Editing a nanobody against a DUF4440 domain-containing protein

Our target was a bacterial DUF4440 domain-containing protein, with this sequence: MKPAASPEDLHKLFVEALNLGDVDALVALYAFDGFLMARSGPARGIRAIRKALSEYVAMKPTIQLTTRRVVQAGDTALLLADWRFHGTTSDGGNVSTSGTSIEVARRQPDGSWCYLIDLPNGLD

The binder was a nanobody, which started out as: EVQLQESGGGLVQAGGSLRLSCAASGRTSSIAAMGWFRQAPGKEREFVAEIILRSGNAYYADSVKGRFTISRDNAKNTVYLQMNSLKPEDTAVYYCAAPRRILSPFKYWGQGTQVTVSS

The predicted pose of the binder on its target:
């Protein structure tokens, strides 16, 4: 597990961890007090975030992601990305979708970055 | 705007079966998937099943795999949840739900239908 040296690195590390199905690595990208807007509703804190991320990992996913914008102000950054997701349904079928994510990242005391707020579907 | 209406809930003995229906109305052409959630008293709402309307492919929560089957009738804008081998733990209000887009958060919700499984 590598720390994110820049806000943009969070996107790269997320893609790597998700494509490997590595839930521990995914969870490590979020602040202890982080927030993820999961499909079933808000997930706040590490336990809820892990549960939501595990549901995506269960689909054996492949994601492609392009960072569109990074705006940094001090120890806070806003990130926007376009992504495409491919996964597998329970009956072995394929599902494919895309969207635009919005995240707020926070610089930690050790200089690394983490997600404080993650809206995988943006304003949707 | 999309409206969802559940039906088919009721009381059933453990080991029994029940079929829920969810009819969609309004701008139904904007819906690509529909699914079911449930909420037992004092518990958080949990995912049960979802079906991709065009393909018929589905995915299920682990707790219901092998016992529940989701299906659709696109001509009627309706999805069904066939619940077999019911257990008292399946007792809950069941909600139909639909996301705005495939794999996005669930935006549209029905009013819920009660399922009670007696031992």
């Amino acid at each position: 597990m590598k720390p994110a040296a820049s806000p943009e690195d969070l996107h790269k590390l997320f893609v790597e961890a998700l494509n490997l199905g590595d839930v521990d690595a995914l969870v490590a990208l979020y602040a202890f007090d982080g927030f993820l807007m999961a499909r079933s509703g808000p997930a706040r804190g590490i336990r809820a975030i892990r549960k939501a991320l595990s549901e995506y990992v269960a689909m054996k996913p492949t994601i492609q992601l392009t960072t569109r914008r990074v705006v940094q102000a001090g120890d806070t950054a806003l990130l926007l990305a376009d992504w495409r997701f491919h996964g597998t349904t329970s009956d072995g079928g394929n599902v494919s979708t895309s969207g635009t994510s919005i995240e707020v990242a926070r610089r930690q005391p050790d200089g690394s970055w983490c997600y404080l707020i993650d809206l995988p579907n943006g304003l949707d | 705007e999309v409206q969802l209406q559940e039906s088919g809930g009721g009381l059933v003995q453990a080991g029994g079966s029940l079929r829920l229906s969810c009819a969609a109305s309004g701008r139904t052409s904007s819906i690509a998937a529909m699914g079911w959630f449930r909420q037992a008293p004092g518990k958080e709402r949990e995912f049960v099943a979802e079906i991709i309307l065009r393909s018929g492919n589905a995915y299920y929560a682990d707790s219901v795999k092998g016992r529940f089957t989701i299906s659709r009738d696109n001509a009627k804008n309706t999805v069904y949840l066939q619940m077999n081998s019911l257990k008292p733990e399946d007792t809950a209000v069941y909600y139909c739900a639909a996301p705005r887009r495939i794999l996005s958060p669930f935006k549209y919700w029905g009013q819920g239908t009660q399922v009670t499984v007696s031992s």

Every structure and outcome here was computed, so take them as plausible predictions that no experiment has checked. I number residues sequentially along each chain, without an antibody numbering scheme.

Let's look at the site. The nanobody's CDR3 lay against the target's loop residues Arg39, Asn121 and Asp124, and against a largely nonpolar patch formed by helix residue Met59 and strand residues Phe85, Val95 and Thr97. CDR2 met the target's Thr89, Ser90 and Asp91 and also reached Arg39, while the framework touched the target's Ser40 and Ser90. Each mutant was made from the best design so far, which I'll call the parent, and compared with it.

1. We began with S104N, in CDR3, where the backbone of Ser104 hydrogen-bonded to the target's Arg39. Predicted binding was reduced, and we stayed with the starting design. Asn104 made the same backbone bond, so the contacts did not explain the loss. Perhaps the larger amide was harder to accommodate in this part of the loop.

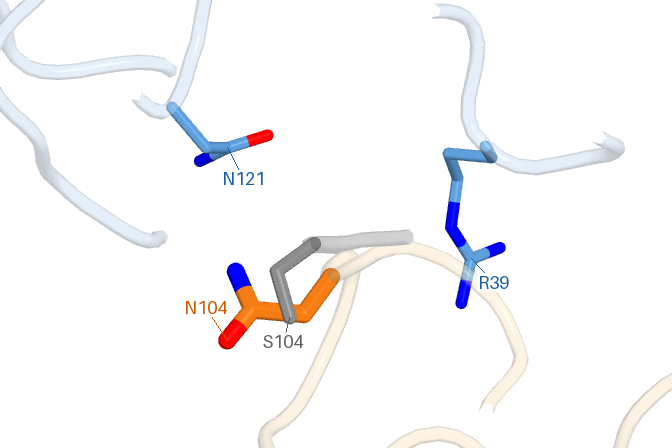
The S104N edit beside the target's Arg39 and Asn121, with the old side chain in gray, the new one in orange and target residues in blue, as in all the close-ups. In every panel, a dashed line is a polar contact in that particular model; the text goes by what most predictions agree on, which may be fewer bonds.

2. In CDR2, E50L replaced a glutamate that formed a salt bridge with the target's Arg39. Predicted binding was greatly reduced, and the parent kept Glu50. The mutant could not be placed on the target with any confidence. Leucine has no charge to offer an arginine, so the likely reading is that this salt bridge helped anchor the whole interface.

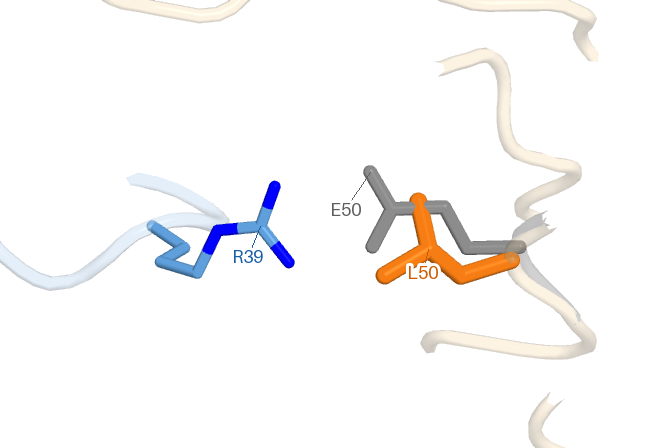
E50L and the target's Arg39, with the mutant laid onto the parent's pose.

3. With P105Y we returned to CDR3, where Pro105 rested against the target's Arg39 and Asn121. This improved predicted binding, and the mutant became the parent. Tyr105 packed against the target's Met37, Asn121 and Asp124 and hydrogen-bonded to the backbone of Asn121 and Gly122. Next door, the binder's Ser104 gained a hydrogen bond to Asp124. Tyrosine probably suited this spot because its ring covered surface that proline could not reach, while its hydroxyl could pair with exposed backbone.

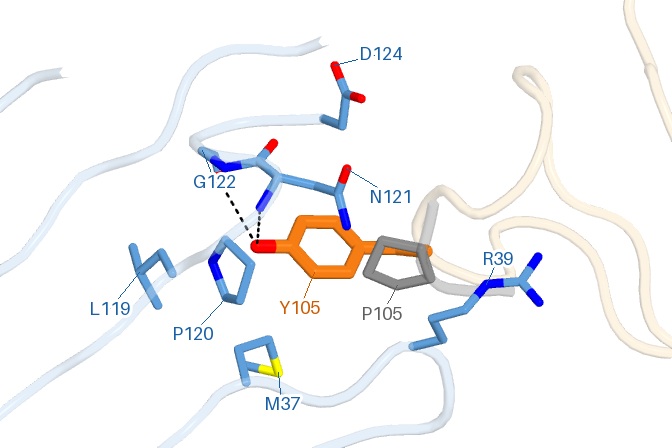
P105Y among the target's Met37, Arg39, Asn121, Gly122 and Asp124.

4. R101K exchanged one positive CDR3 residue for another. Arg101 had a salt bridge with the target's Asp124 and a hydrogen bond to the backbone of its Ser98. Predicted binding was essentially unchanged, so arginine stayed. Lys101 reproduced both interactions, suggesting that either long, positively charged side chain could serve here.

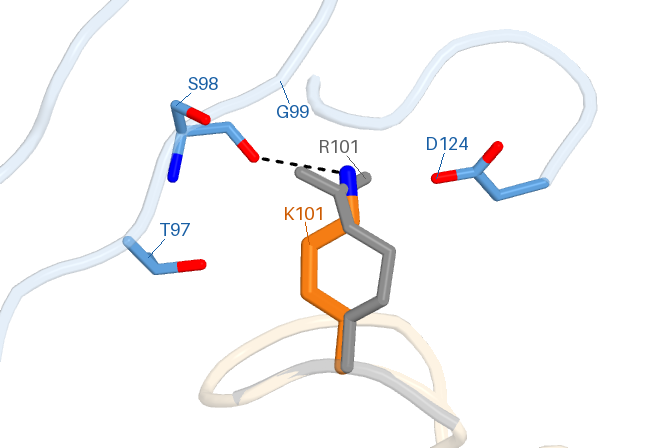
R101K with the target's Thr97, Ser98, Gly99 and Asp124.

5. L103G removed a CDR3 side chain altogether. Leu103 lay on the target's Met59, Phe85, Val95 and Thr97, and its backbone bonded to Arg39. The result was reduced predicted binding, and the edit was dropped. Gly103 held the backbone bond but lost the packing, and the binder's Ile102 also stopped packing against Thr97. The nonpolar patch was presumably left uncovered, and glycine may have loosened the loop as well.

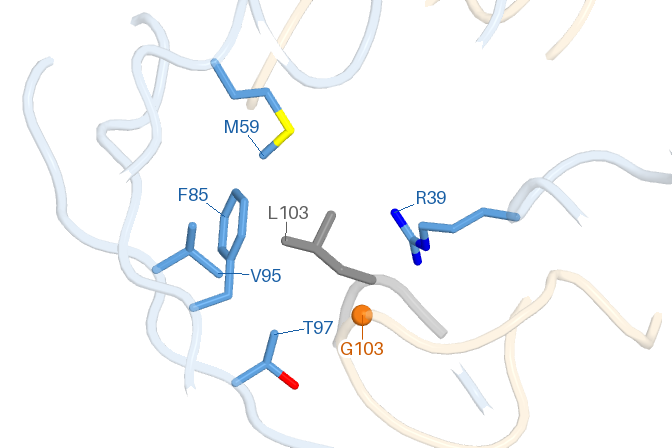
L103G with the target's Arg39, Met59, Phe85, Val95 and Thr97.

6. Over in CDR2, N57S shortened an asparagine that leaned on the target's Thr89. Predicted binding stayed about where it was, and Asn57 was retained. Serine touched Thr89 too, so in this parent the contact apparently did not need the amide.

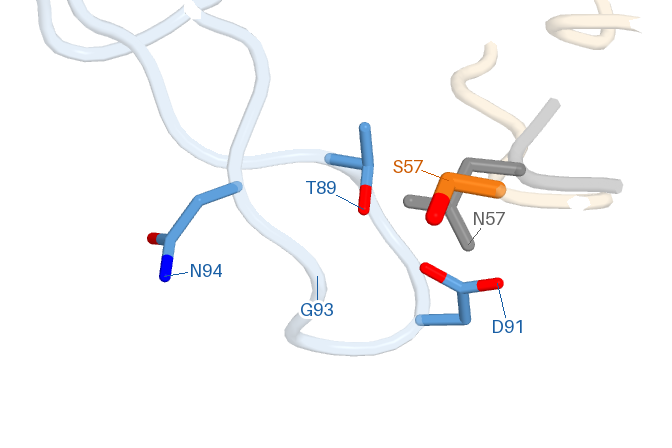
N57S near the target's Thr89, Asp91, Gly93 and Asn94.

7. Y105F took just the hydroxyl off CDR3's Tyr105, which packed against the target's Met37, Asn121 and Asp124 and bonded to the backbone of Asn121 and Gly122. Predicted binding was reduced, leaving tyrosine in place. Phe105 lacked those hydrogen bonds and sat against the target's Ala38, Arg39 and Asp124 instead, while the binder's Ser104 lost its bond to Asp124. Because the two residues differ only by the hydroxyl, we can reasonably infer that it helped hold the ring in position.

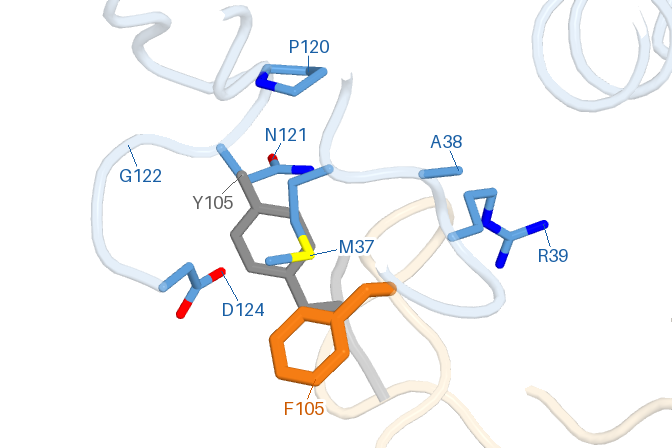
Y105F with the target's Met37, Ala38, Arg39, Asn121, Gly122 and Asp124.

8. L103F put an aromatic ring where CDR3's leucine covered the target's Met59, Phe85, Val95 and Thr97. It left predicted binding much the same, and the parent kept leucine. Phe103 preserved the backbone bond to the target's Arg39 and most of the packing, giving up Val95 and leaning on Arg39 instead. Taken with the glycine mutant, this suggested that the patch needed hydrophobic bulk but was flexible about its shape.

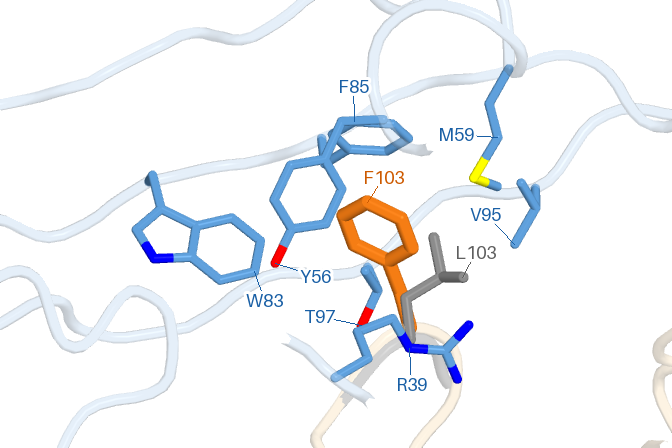
L103F with the target's Arg39, Met59, Phe85, Val95 and Thr97.

9. Y105L placed a branched aliphatic side chain in CDR3 where tyrosine touched the target's Met37 and Asp124 and bonded to the backbone of Asn121 and Gly122. Here predicted binding was sharply reduced, and the edit was discarded. Leu105 touched only the target's Met37 and Arg39, and the bond from the binder's Ser104 to Asp124 disappeared again. Leucine fared worse than phenylalanine had, so the ring's reach and flat shape probably mattered in addition to the hydroxyl.

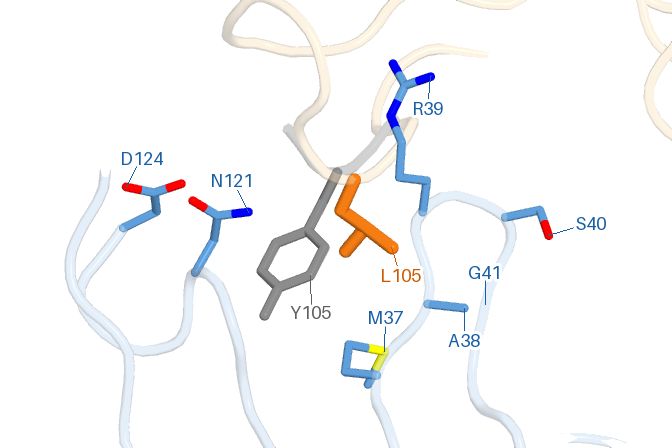
Y105L with the target's Met37, Ala38, Arg39, Asn121 and Asp124.

10. G56R introduced a long, positive side chain in CDR2, at a glycine that only grazed the target's Asp91. Predicted binding was effectively unchanged, and glycine remained. You might have expected a salt bridge, but Arg56 was scarcely in contact with Asp91 either. It seems to have lain too far out for the opposite charges to pair.

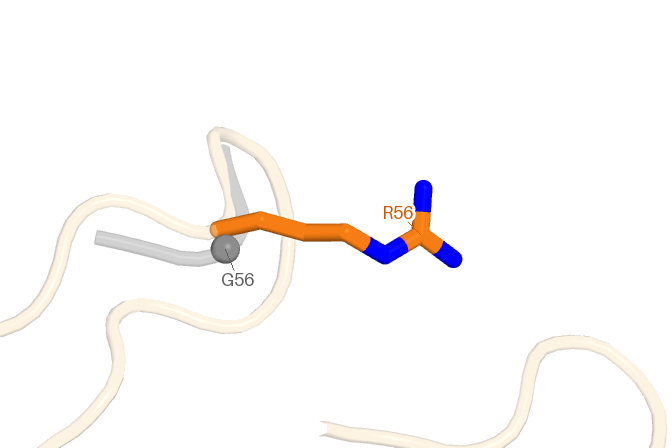
G56R, with no target residue close enough to be drawn.

11. Also in CDR2, A58F enlarged an alanine whose backbone hydrogen-bonded to the backbone of the target's Ser90 and to Asp91. Predicted binding was improved, and we carried Phe58 forward alongside Tyr105. The backbone bond to Ser90 survived, and the new residue packed against Ser90 and Asp91. Its own bond to Asp91 was gone, but the binder's Asn57 gained one. The likely benefit was a broad ring lying over the target's loop, since even polar residues offer backbone and carbon atoms to pack against.

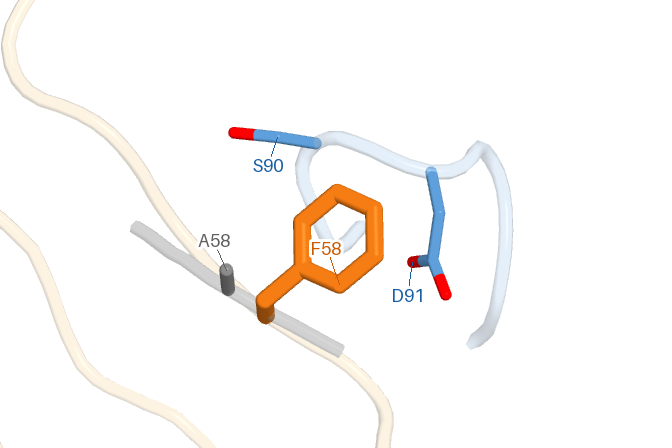
A58F with the target's Ser90 and Asp91.

12. I102E brought a negative charge into CDR3, where Ile102 packed against the target's Thr97 and bonded to it through the backbone. Predicted binding was drastically reduced, so isoleucine stayed. No reliable bound arrangement emerged, leaving us no new contacts to inspect. A carboxylate would plausibly be costly to bury beside the nonpolar patch, and the target's nearby Asp124 may have repelled it.

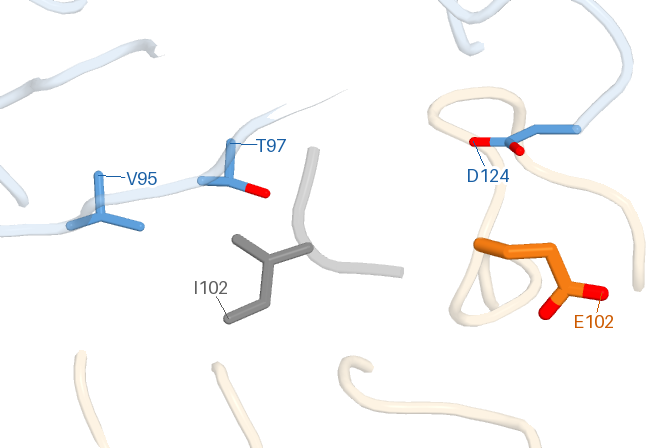
I102E with the target's Val95, Thr97 and Asp124, the mutant laid onto the parent's pose.

13. S104G removed the side chain of CDR3's Ser104, which now bonded to the target's Asp124 in addition to its backbone bond with Arg39. Predicted binding was about unchanged, and we kept serine. Gly104 retained the Arg39 bond, while the Asp124 bond went, as did the bond from the binder's Tyr105 to the target's Gly122. Those interactions were apparently dispensable, or else glycine's flexibility made up for them.

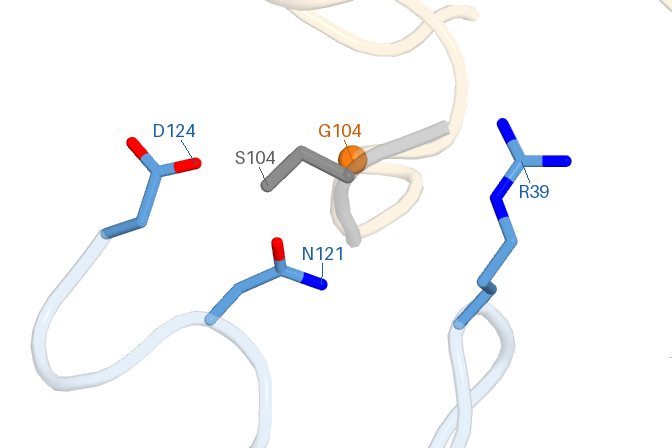
S104G with the target's Arg39, Asn121 and Asp124.

14. L103F came up again, this time in the parent carrying Phe58, where Leu103 packed against the target's Arg39, Met59, Phe85, Val95 and Thr97. Once more predicted binding was virtually unchanged, and leucine was retained. Phe103 kept the backbone bond to Arg39 and covered the whole nonpolar patch, though it no longer packed against Arg39. The similar result in both parents supported the idea that either hydrophobic residue would do.

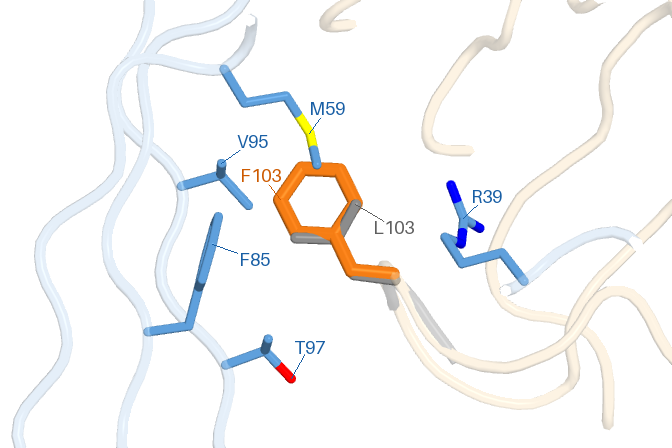
L103F in the Phe58 parent, with the target's Arg39, Met59, Phe85, Val95 and Thr97.

15. S104D put a carboxylate on the CDR3 position where serine bonded to the target's Arg39 and Asp124. The edit reduced predicted binding and was not kept. Asp104 held the backbone bond to Arg39 and bonded to the target's Asn121 in place of Asp124. The binder's Tyr105 lost its Gly122 bond and its packing on Asp124, although Arg100 now touched Asp124 and Phe58 gained a backbone bond to the target's Asp91. Repulsion from Asp124 may have contributed. But neutral asparagine had also been unfavorable, while glycine was tolerated, so size could be the common explanation.

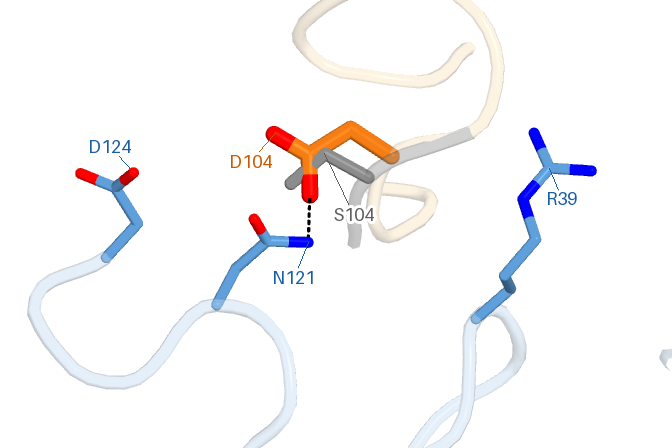
S104D with the target's Arg39, Asn121 and Asp124.

16. Y59M swapped a CDR2 ring for a flexible, sulfur-containing chain. In this parent, the binder's Tyr59 packed against the target's Thr89 and Met59, which happened to share its number. Predicted binding was improved, and the mutant became the parent. The new methionine touched the same target residues, so the contacts alone did not account for the gain. It may have fitted more snugly than the rigid ring, and tyrosine's original hydrogen bond to the target's Arg39 had already disappeared.

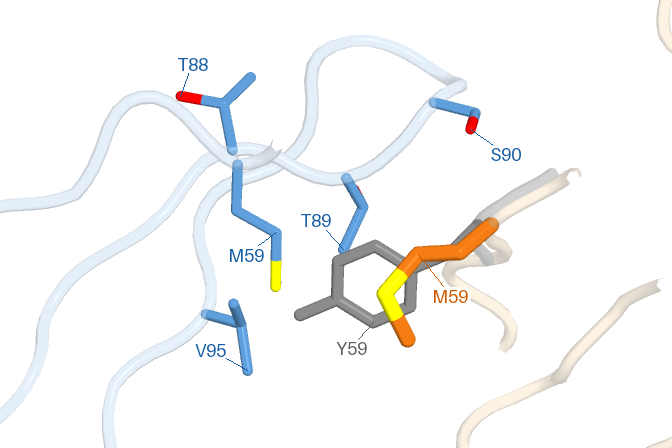
Y59M with the target's Met59, Thr88, Thr89, Ser90 and Val95.

That mutant was the best design overall, carrying A58F, Y59M and P105Y. Its predicted binding was greatly improved over the start, and its interface was modelled with confidence. Here is its sequence: EVQLQESGGGLVQAGGSLRLSCAASGRTSSIAAMGWFRQAPGKEREFVAEIILRSGNFMYADSVKGRFTISRDNAKNTVYLQMNSLKPEDTAVYYCAAPRRILSYFKYWGQGTQVTVSS

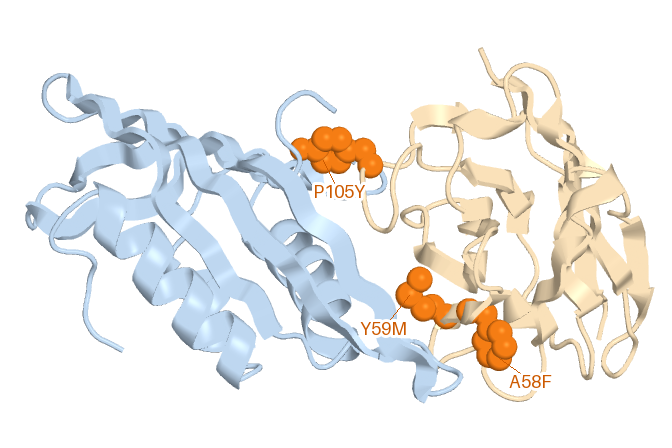
The whole final complex, with the target in pale blue, the binder in pale orange and the side chains that differ from the start as orange spheres.

So what does this target want from a binder? The predictions favor an acidic partner for its Arg39, supplied by the binder's Glu50 and surrounded by backbone hydrogen bonds from CDR3. They favor hydrophobic side chains against its Met59, Phe85, Val95 and Thr97, with isoleucine at binder position 102 and leucine or phenylalanine at 103. At 105 they favor tyrosine, whose ring and hydroxyl together engaged the target's loop around Asn121. Arginine or lysine at 101 paired with the target's Asp124, and a small residue, serine or glycine, suited 104.

In CDR2, the predictions favor phenylalanine at 58 over the target's Ser90 and Asp91, and methionine at 59 against its Met59 and Thr89. Binder positions 56 and 57 were indifferent to the edits tried. The changes to avoid, by these predictions, are losing the acid at 50, introducing one at 102, stripping the side chain from 103, putting asparagine or aspartate at 104, and trading the tyrosine at 105 for a purely nonpolar residue.